A tryptophan, flanked by acidic residues, marks the binding site on this target, an SGNH hydrolase-type esterase domain-containing protein from Eubacteriales. The starting design is a 63-residue, three-helix minibinder. All structures and binding outcomes here come from computation, not experiment.

Target sequence: MDIEKIFKANMKREQSEKIAKYNVLNTFAQKGKILFTGSSLMEQFPINELLMTAGMKQIVYNRGVGGFTTDDMLKYMDTQIFDVEPSKIFINIGTNDISNPSVSFETALTHMLCNYTEILTQIQTRLPKTDVYLMAYYPVNETDKVPDGEWGKTLFVNRNNHNIPIANTEIQKLAKTFGFHYINVNAGLTDERGMLKKEYTVEGVHMYANAYQIILKNMKPYL

Starting binder: MPSEYYDRFARVAVDDLRRLAAEARRRGSSLDAVRRDARRYAEILALQFGPGTGTYDEIMRQL

Predicted starting complex, target first:
Amino acid sequence: MDIEKIFKANMKREQSEKIAKYNVLNTFAQKGKILFTGSSLMEQFPINELLMTAGMKQIVYNRGVGGFTTDDMLKYMDTQIFDVEPSKIFINIGTNDISNPSVSFETALTHMLCNYTEILTQIQTRLPKTDVYLMAYYPVNETDKVPDGEWGKTLFVNRNNHNIPIANTEIQKLAKTFGFHYINVNAGLTDERGMLKKEYTVEGVHMYANAYQIILKNMKPYL
Amino acid sequence: MPSEYYDRFARVAVDDLRRLAAEARRRGSSLDAVRRDARRYAEILALQFGPGTGTYDEIMRQL
């Protein structure tokens, strides 16, 4: 089997296993609580450990799935959102759509916003009393932690610190259109170049817990 | 739906390592740098796509 097919099959199996796990956890979830949902950057957010360390009492369920696009979320809305029956949602989705190196940024953005609009329409229809917070995408480090070769060019061709603010402006417009909240919790994450601080990131995108501690501090007024 | 771009990240990683391996063989050098970079790529792919996606052993089999 070709390496690309092997990796795709492994990723899809991992995602299916996470969905199956969440389906079981959703049968035990308390209604009317806080939901974190999205892709890997939400999944990897150690929210419950950080809340415990801070002495915070909120109950938060995390339903992030690594690698998910807005297309993937649309397939699994019940698992990632509705079956939790939350009173408050924090959503960070679409960065994987934008990471697509095979299309222009504008094409990826347009497709992502179309799907995001459908996601928000379903939330508004099925959870009309739920408070929804659309999160600004995090900055990236395009240089300091990137492997040599073509990896960095491929990863950051569209998902970069020039394009991320453009996408965030459109997410803010979506939040306004639906009467939802837009939050930008990125204060303190960037260096003087406007890049994600190298000590906060593994490879330029994914973050260590020290970054999530900053993010939680900034999210506190909304929790 | 552009799901095939996940495959592209795996291809880029393996192609980068193949170039490094070919260089090492041309110079008569050891593959230690290739193995080190393959471990780094396995870590990165696990972050991006899941812990079972790009295991070190599977990457090395492609080289």

## Mutant 1

With p.Leu47Ser + p.Gly52Thr, predicted affinity falls. Binder Leu47 originally rests against target Val202 and His206, while the backbone of binder loop residue Gly52 hydrogen-bonds to target Asn10 and Glu14. The mutant cannot be placed reliably, so its contacts offer no explanation.

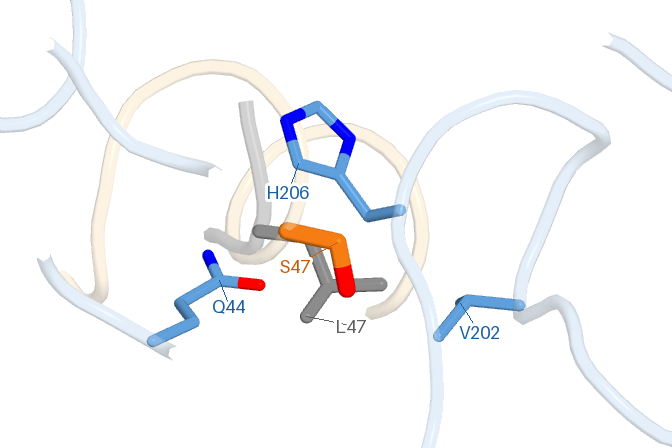
The p.Leu47Ser replacement (old side chain gray, new orange) beside target Gln44, Val202 and His206 (blue). Only one of the repeated predictions is pictured each time, with dashes for its possible hydrogen bonds; the text counts only contacts that most of the models share.

## Mutant 2

The replacement p.Gln48Tyr strengthens the modelled interaction and enters the working design. In binder helix 2, glutamine touches only target His206. Tyrosine also reaches target Trp151 and Leu155 and hydrogen-bonds to Glu203, suggesting that a large ring with a polar tip suits this partly hydrophobic, partly charged surface.

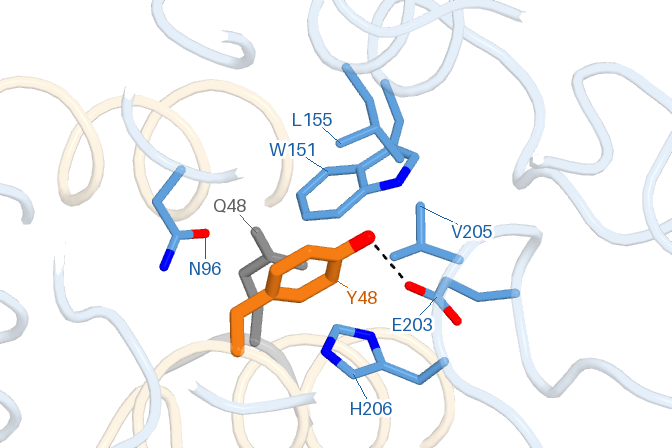
Target Trp151, Leu155, Glu203 and His206 around p.Gln48Tyr.

## Mutant 3

The pair p.Tyr41Leu + p.Leu47Ile greatly underperforms in silico. In helix 2, Leu41 still meets target Trp151 but loses the tyrosine's contact with Pro147 and its hydrogen bond to the Asp148 backbone. Binder Ile47 stays against target Val202 and His206 but leaves Glu203. Either replacement could contribute.

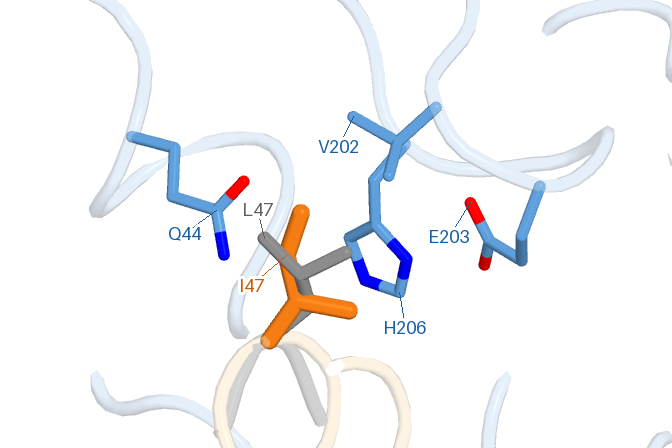
The p.Leu47Ile replacement beside target Val202, Glu203 and His206.

## Mutant 4

Predicted affinity falls sharply with p.Ile44Lys + p.Tyr48Leu, and no dependable binding arrangement emerges. Binder Ile44 normally nestles against target Pro147, Trp151 and Glu203. Burying a charge there may be costly, but the binder loses its Tyr48 ring at the same time.

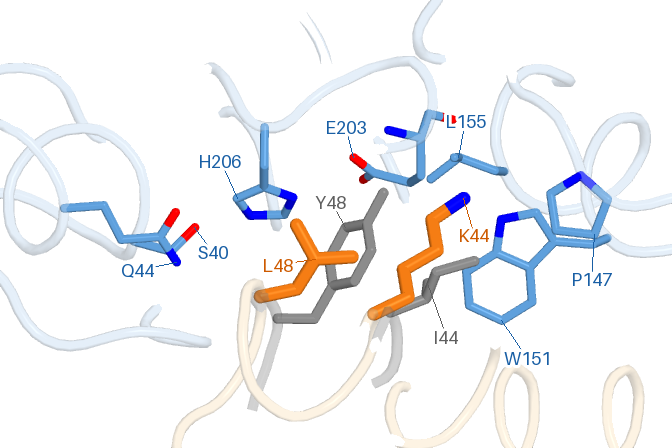
Mutant p.Ile44Lys + p.Tyr48Leu, overlaid on the earlier pose, near target Pro147, Trp151 and Glu203.

## Mutant 5

With p.Asp16Leu, the design is far less likely to bind, by the model. Asp16, in binder helix 1, hydrogen-bonds to the backbone of target Glu150 and Trp151. A leucine side chain cannot do this, a plausible cause, although the mutant's placement is uncertain.

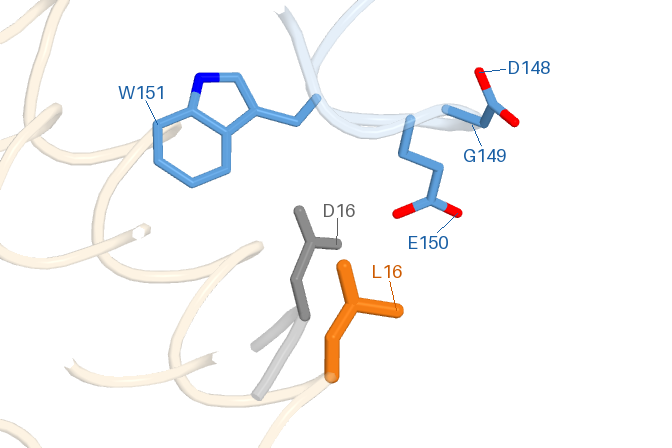
Target Gly149, Glu150 and Trp151 around p.Asp16Leu.

## Mutant 6

Predicted affinity holds about level with p.Glu4Asp + p.Glu58Phe, and neither is kept. Binder Asp4 preserves the salt bridge to target Lys8. In helix 3, Phe58 covers target Ile3, Ile6 and Phe7 as glutamate does, adding target Met1 without evident net benefit.

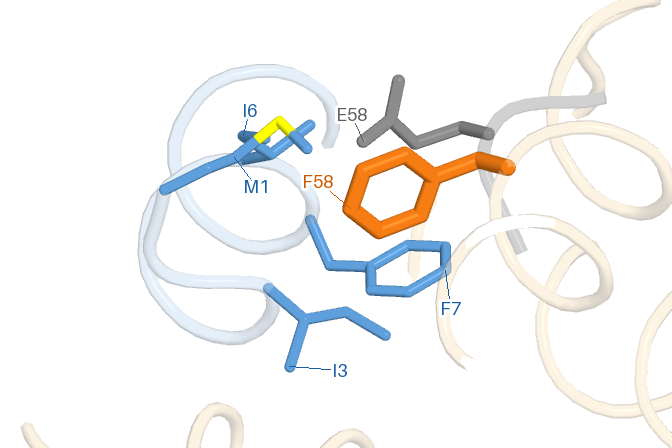
The p.Glu58Phe replacement beside target Met1, Ile3, Ile6 and Phe7.

## Mutant 7

The modelled interface deteriorates with p.Tyr5Asn + p.Tyr48Gln. In helix 1, Asn5 retains the hydrogen bond to the target Asn96 backbone but no longer touches Ser99 or Pro101. Binder Gln48 again reaches only target His206. Smaller amides apparently cover these surfaces less well than rings.

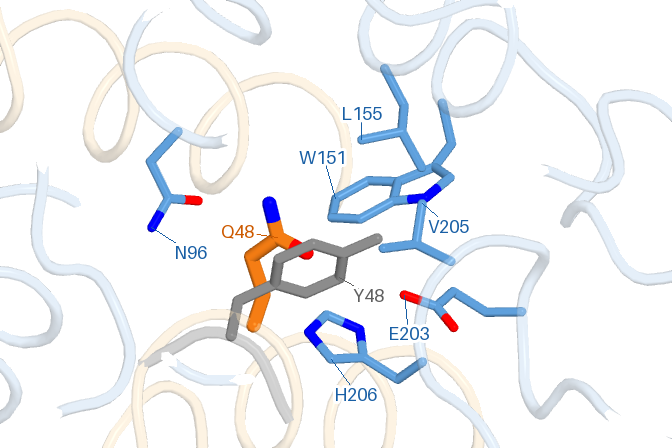
Target Trp151, Leu155, Glu203 and His206 around p.Tyr48Gln.

## Mutant 8

The pair p.Pro2Lys + p.Arg40Val weakens the modelled interaction. Binder Pro2 only grazes target Asp71, and lysine brings a positive charge near target Lys75. In helix 2, Val40 loses arginine's hydrogen bonds to the backbone of target Lys145 and Val202. Repulsion and lost bonding may both matter.

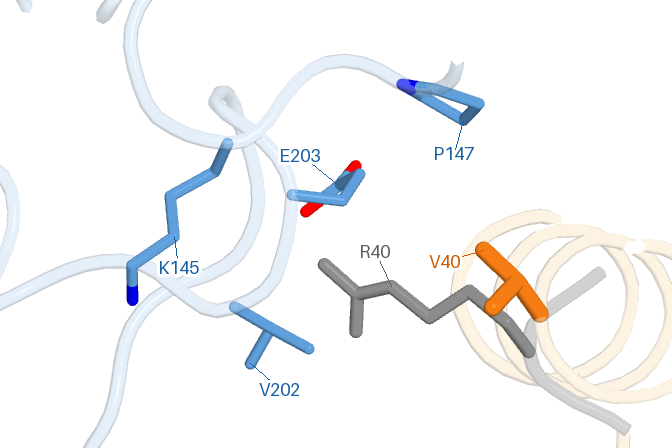
The p.Arg40Val replacement beside target Lys145, Pro147 and Val202.

## Mutant 9

With p.Tyr5Leu + p.Asp16Glu, the design underperforms in silico. Binder Leu5 touches target Asn96 and Ser99 but loses Asn100, Pro101 and the Asn96 hydrogen bond. Binder Glu16 merely brushes target Gly149 and Glu150: its charge is unchanged, but its extra length probably spoils the backbone bonding available to aspartate.

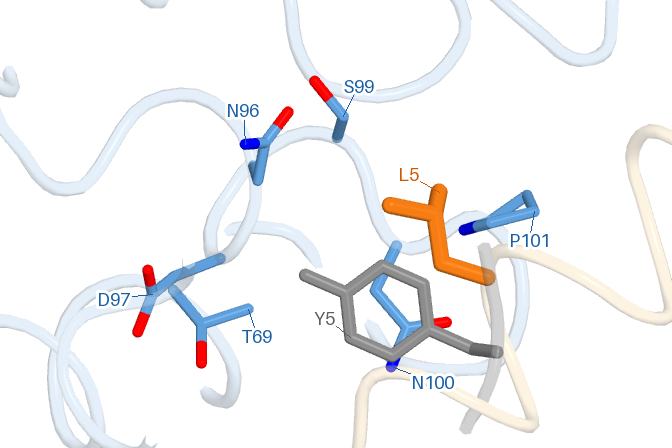
Target Asn96, Ser99, Asn100 and Pro101 around p.Tyr5Leu.

## Mutant 10

Predicted affinity falls with p.Val12Leu. In helix 1, valine touches target Glu150, Trp151 and Thr154, whereas leucine loses Glu150. The salt bridge from binder Glu4 to target Lys8 also disappears, but other contacts form, leaving the cause unclear.

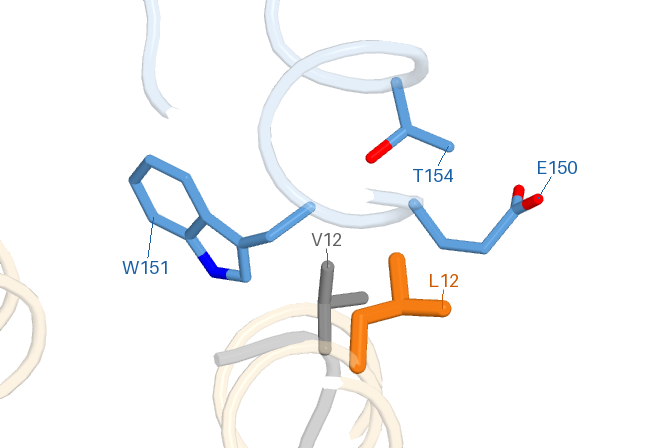
The p.Val12Leu replacement beside target Glu150, Trp151 and Thr154.

## Mutant 11

The pair p.Tyr48Lys + p.Gly54Leu leaves the modelled interaction essentially unchanged and is not adopted. Binder Lys48 retains only the target His206 contact and sits near the like-charged target Arg159. Binder Leu54 reaches from its loop to target Ile3 and Phe7, where glycine makes no lasting contact. A hydrophobic gain may offset the lost ring.

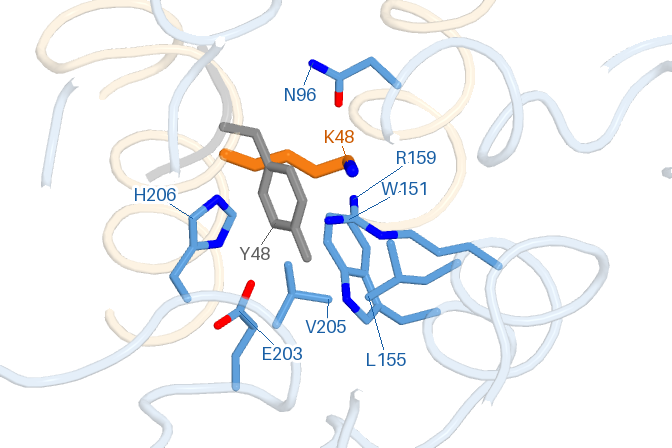
Target Arg159, Glu203 and His206 around p.Tyr48Lys.

## Mutant 12

On its own, p.Tyr48Leu makes binding less likely, by the model. Leucine touches target Trp151 and His206 but loses Leu155 and Glu203. Hydrophobicity alone seems not to substitute for tyrosine's reach and hydroxyl group.

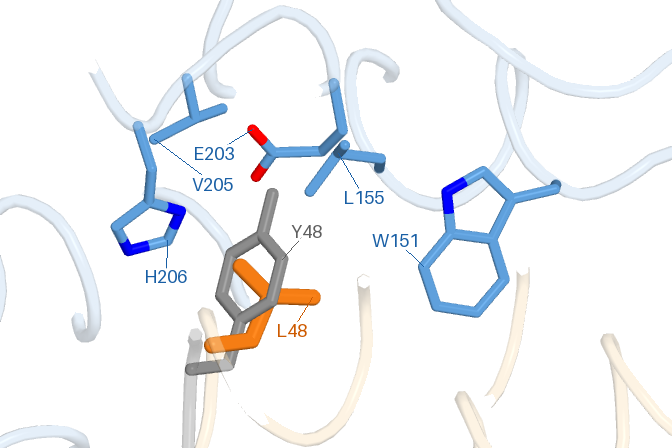
The p.Tyr48Leu replacement beside target Trp151, Leu155, Glu203 and His206.

## Mutant 13

Predicted affinity rises with p.Asp7Ala + p.Leu20Lys, and both helix 1 replacements join the working design. Ala7 removes a negative charge beside target Glu4 while staying in contact. Lys20 forms a salt bridge to target Asp148, where leucine has no steady partner. Better charge matching probably outweighs the losses, which include the hydrogen bond from binder Asp16 to target Glu150.

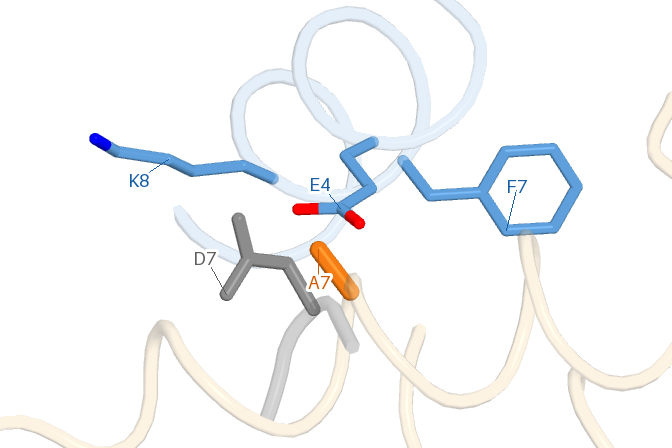
Target Glu4, Phe7 and Lys8 around p.Asp7Ala.

## Mutant 14

With p.Val12Leu + p.Gly54Leu, the modelled interface improves greatly, and both are carried forward. Binder Leu12 trades target Trp151 for Thr154, while binder Leu54 adds hydrophobic contact with target Ile3 and Phe7. The binder's Leu47 backbone also gains hydrogen bonds to target Gln44 and His206. Given mutant 10, Leu54 is a tempting explanation, but it is not tested alone and the surrounding design has changed.

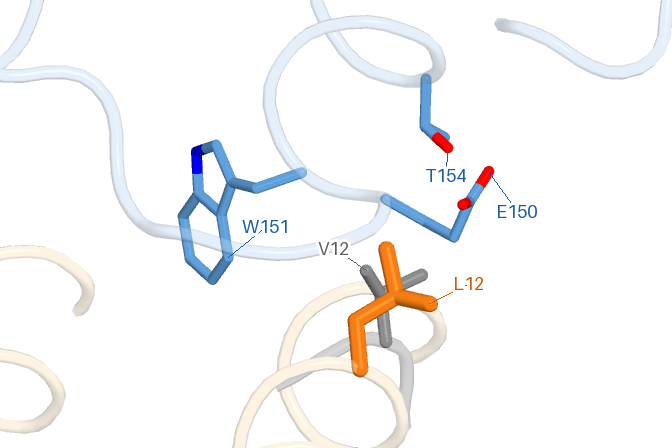
Target Glu150, Trp151 and Thr154 around p.Val12Leu.

## Mutant 15

The replacement p.Tyr41Leu makes the modelled interaction much weaker. Leucine keeps target Trp151 but loses Pro147, and binder helix 1 sheds hydrogen bonds to target Gly67 and Asn96. Tyr41 no longer bonds to target Asp148 in the working design, so its value probably lies in the ring's shape and reach.

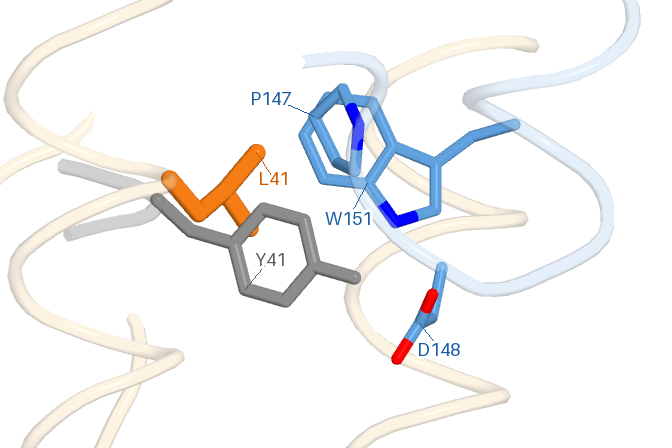
The p.Tyr41Leu replacement beside target Pro147, Asp148 and Trp151.

## Mutant 16

Predicted affinity drops steeply with p.Tyr41Arg + p.Tyr48Gln. Binder Arg41 keeps target Pro147 and Trp151 and adds a salt bridge to Asp148. Binder Gln48 exchanges hydrogen bonds with target Gly67 and Glu203 for bonding to Asn96. The new polar contacts apparently cannot replace the rings, though the size of the drop is not fully explained.

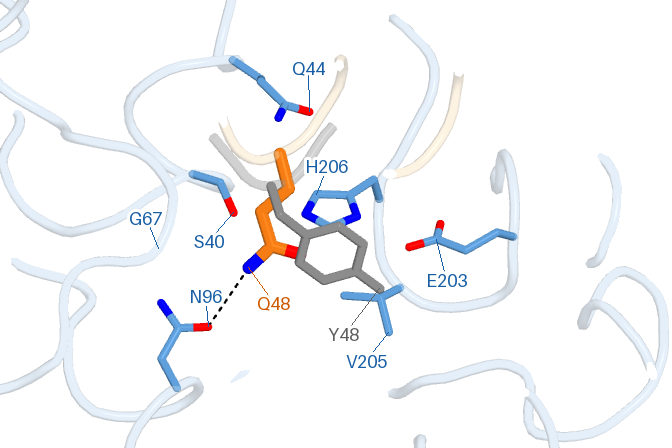
Target Gly67, Asn96, Glu203 and His206 around p.Tyr48Gln.

## Mutant 17

The pair p.Leu12Val + p.Asp16Ser underperforms in silico. Binder Val12 returns from target Thr154 to Trp151, and binder Ser16 replaces a like-charge encounter with target Asp148 by a hydrogen bond. That looks chemically favorable, so the contacts do not explain the result.

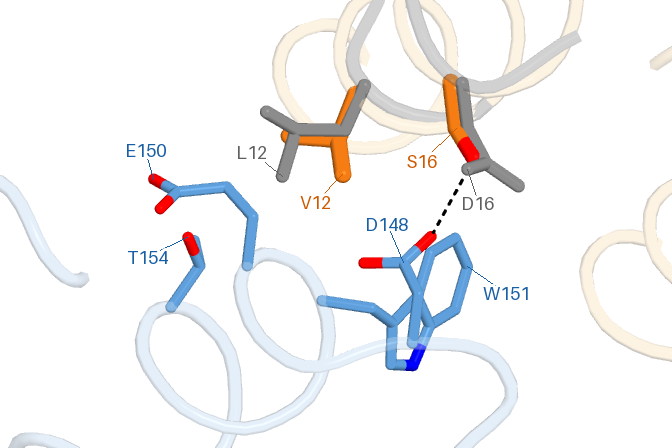
Mutant p.Leu12Val + p.Asp16Ser beside target Asp148, Trp151 and Thr154.

## Mutant 18

With p.Phe9Ile + p.Arg11Trp, the modelled interface deteriorates. In helix 1, Ile9 keeps phenylalanine's partners, target Trp151, Thr154 and Leu155. Binder Trp11 lies against target Ile3 and Glu4 but forfeits arginine's salt bridges to target Asp2 and Glu4. Lost charge pairing is a plausible cause, though neither replacement is isolated.

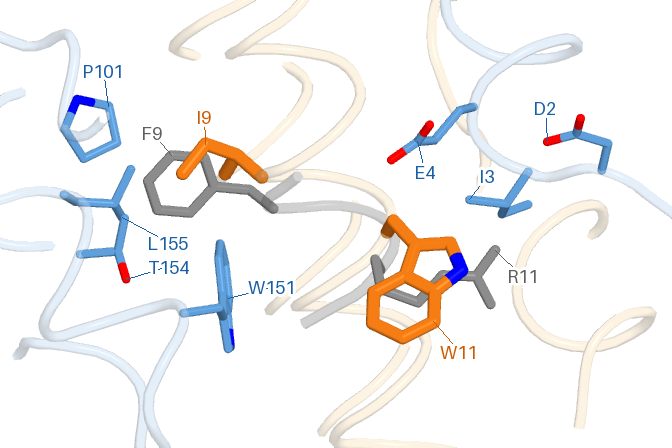
Target Asp2, Glu4, Trp151 and Leu155 around p.Phe9Ile + p.Arg11Trp.

## What the target wants

The best design overall is mutant 14, carrying p.Asp7Ala + p.Val12Leu + p.Leu20Lys + p.Gln48Tyr + p.Gly54Leu. It far outperforms the start in silico, and its interface is predicted with confidence.

Final binder: MPSEYYARFARLAVDDLRRKAAEARRRGSSLDAVRRDARRYAEILALYFGPGTLTYDEIMRQL

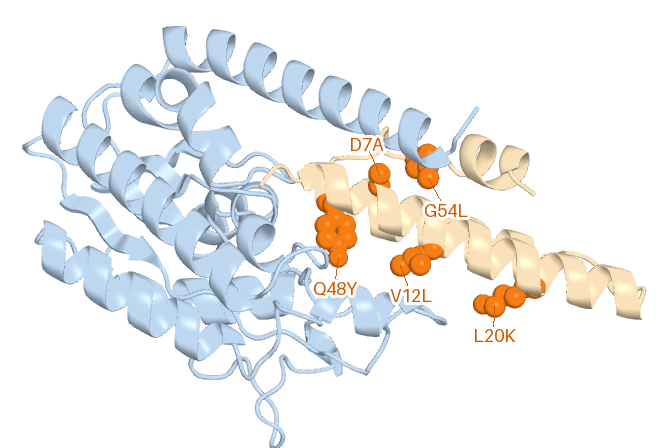
The final complex, with the target pale blue, the binder pale orange and side chains changed from the start as orange spheres.

The predictions favor aromatic residues on binder helix 2: Tyr41 against target Pro147 and Trp151, and Tyr48 against target His206, hydrogen-bonded to Glu203. Single replacements support both. Paired replacements suggest keeping binder Tyr5, hydrophobic Ile44 and Leu47, and Arg40 for its bonds to the target backbone. Binder Leu54, covering target Ile3 and Phe7, is favored together with binder Leu12.

Along helix 1, the predictions favor accommodating the target's acids with neutral Ala7 and positive Arg11 and Lys20. Binder Asp16 is the exception: every mutant replacing it fares worse, even once it sits near target Asp148. The modelled results argue against shrinking the interface tyrosines, making binder positions 11, 16 or 40 hydrophobic, and assuming that a new salt bridge compensates for lost aromatic contact.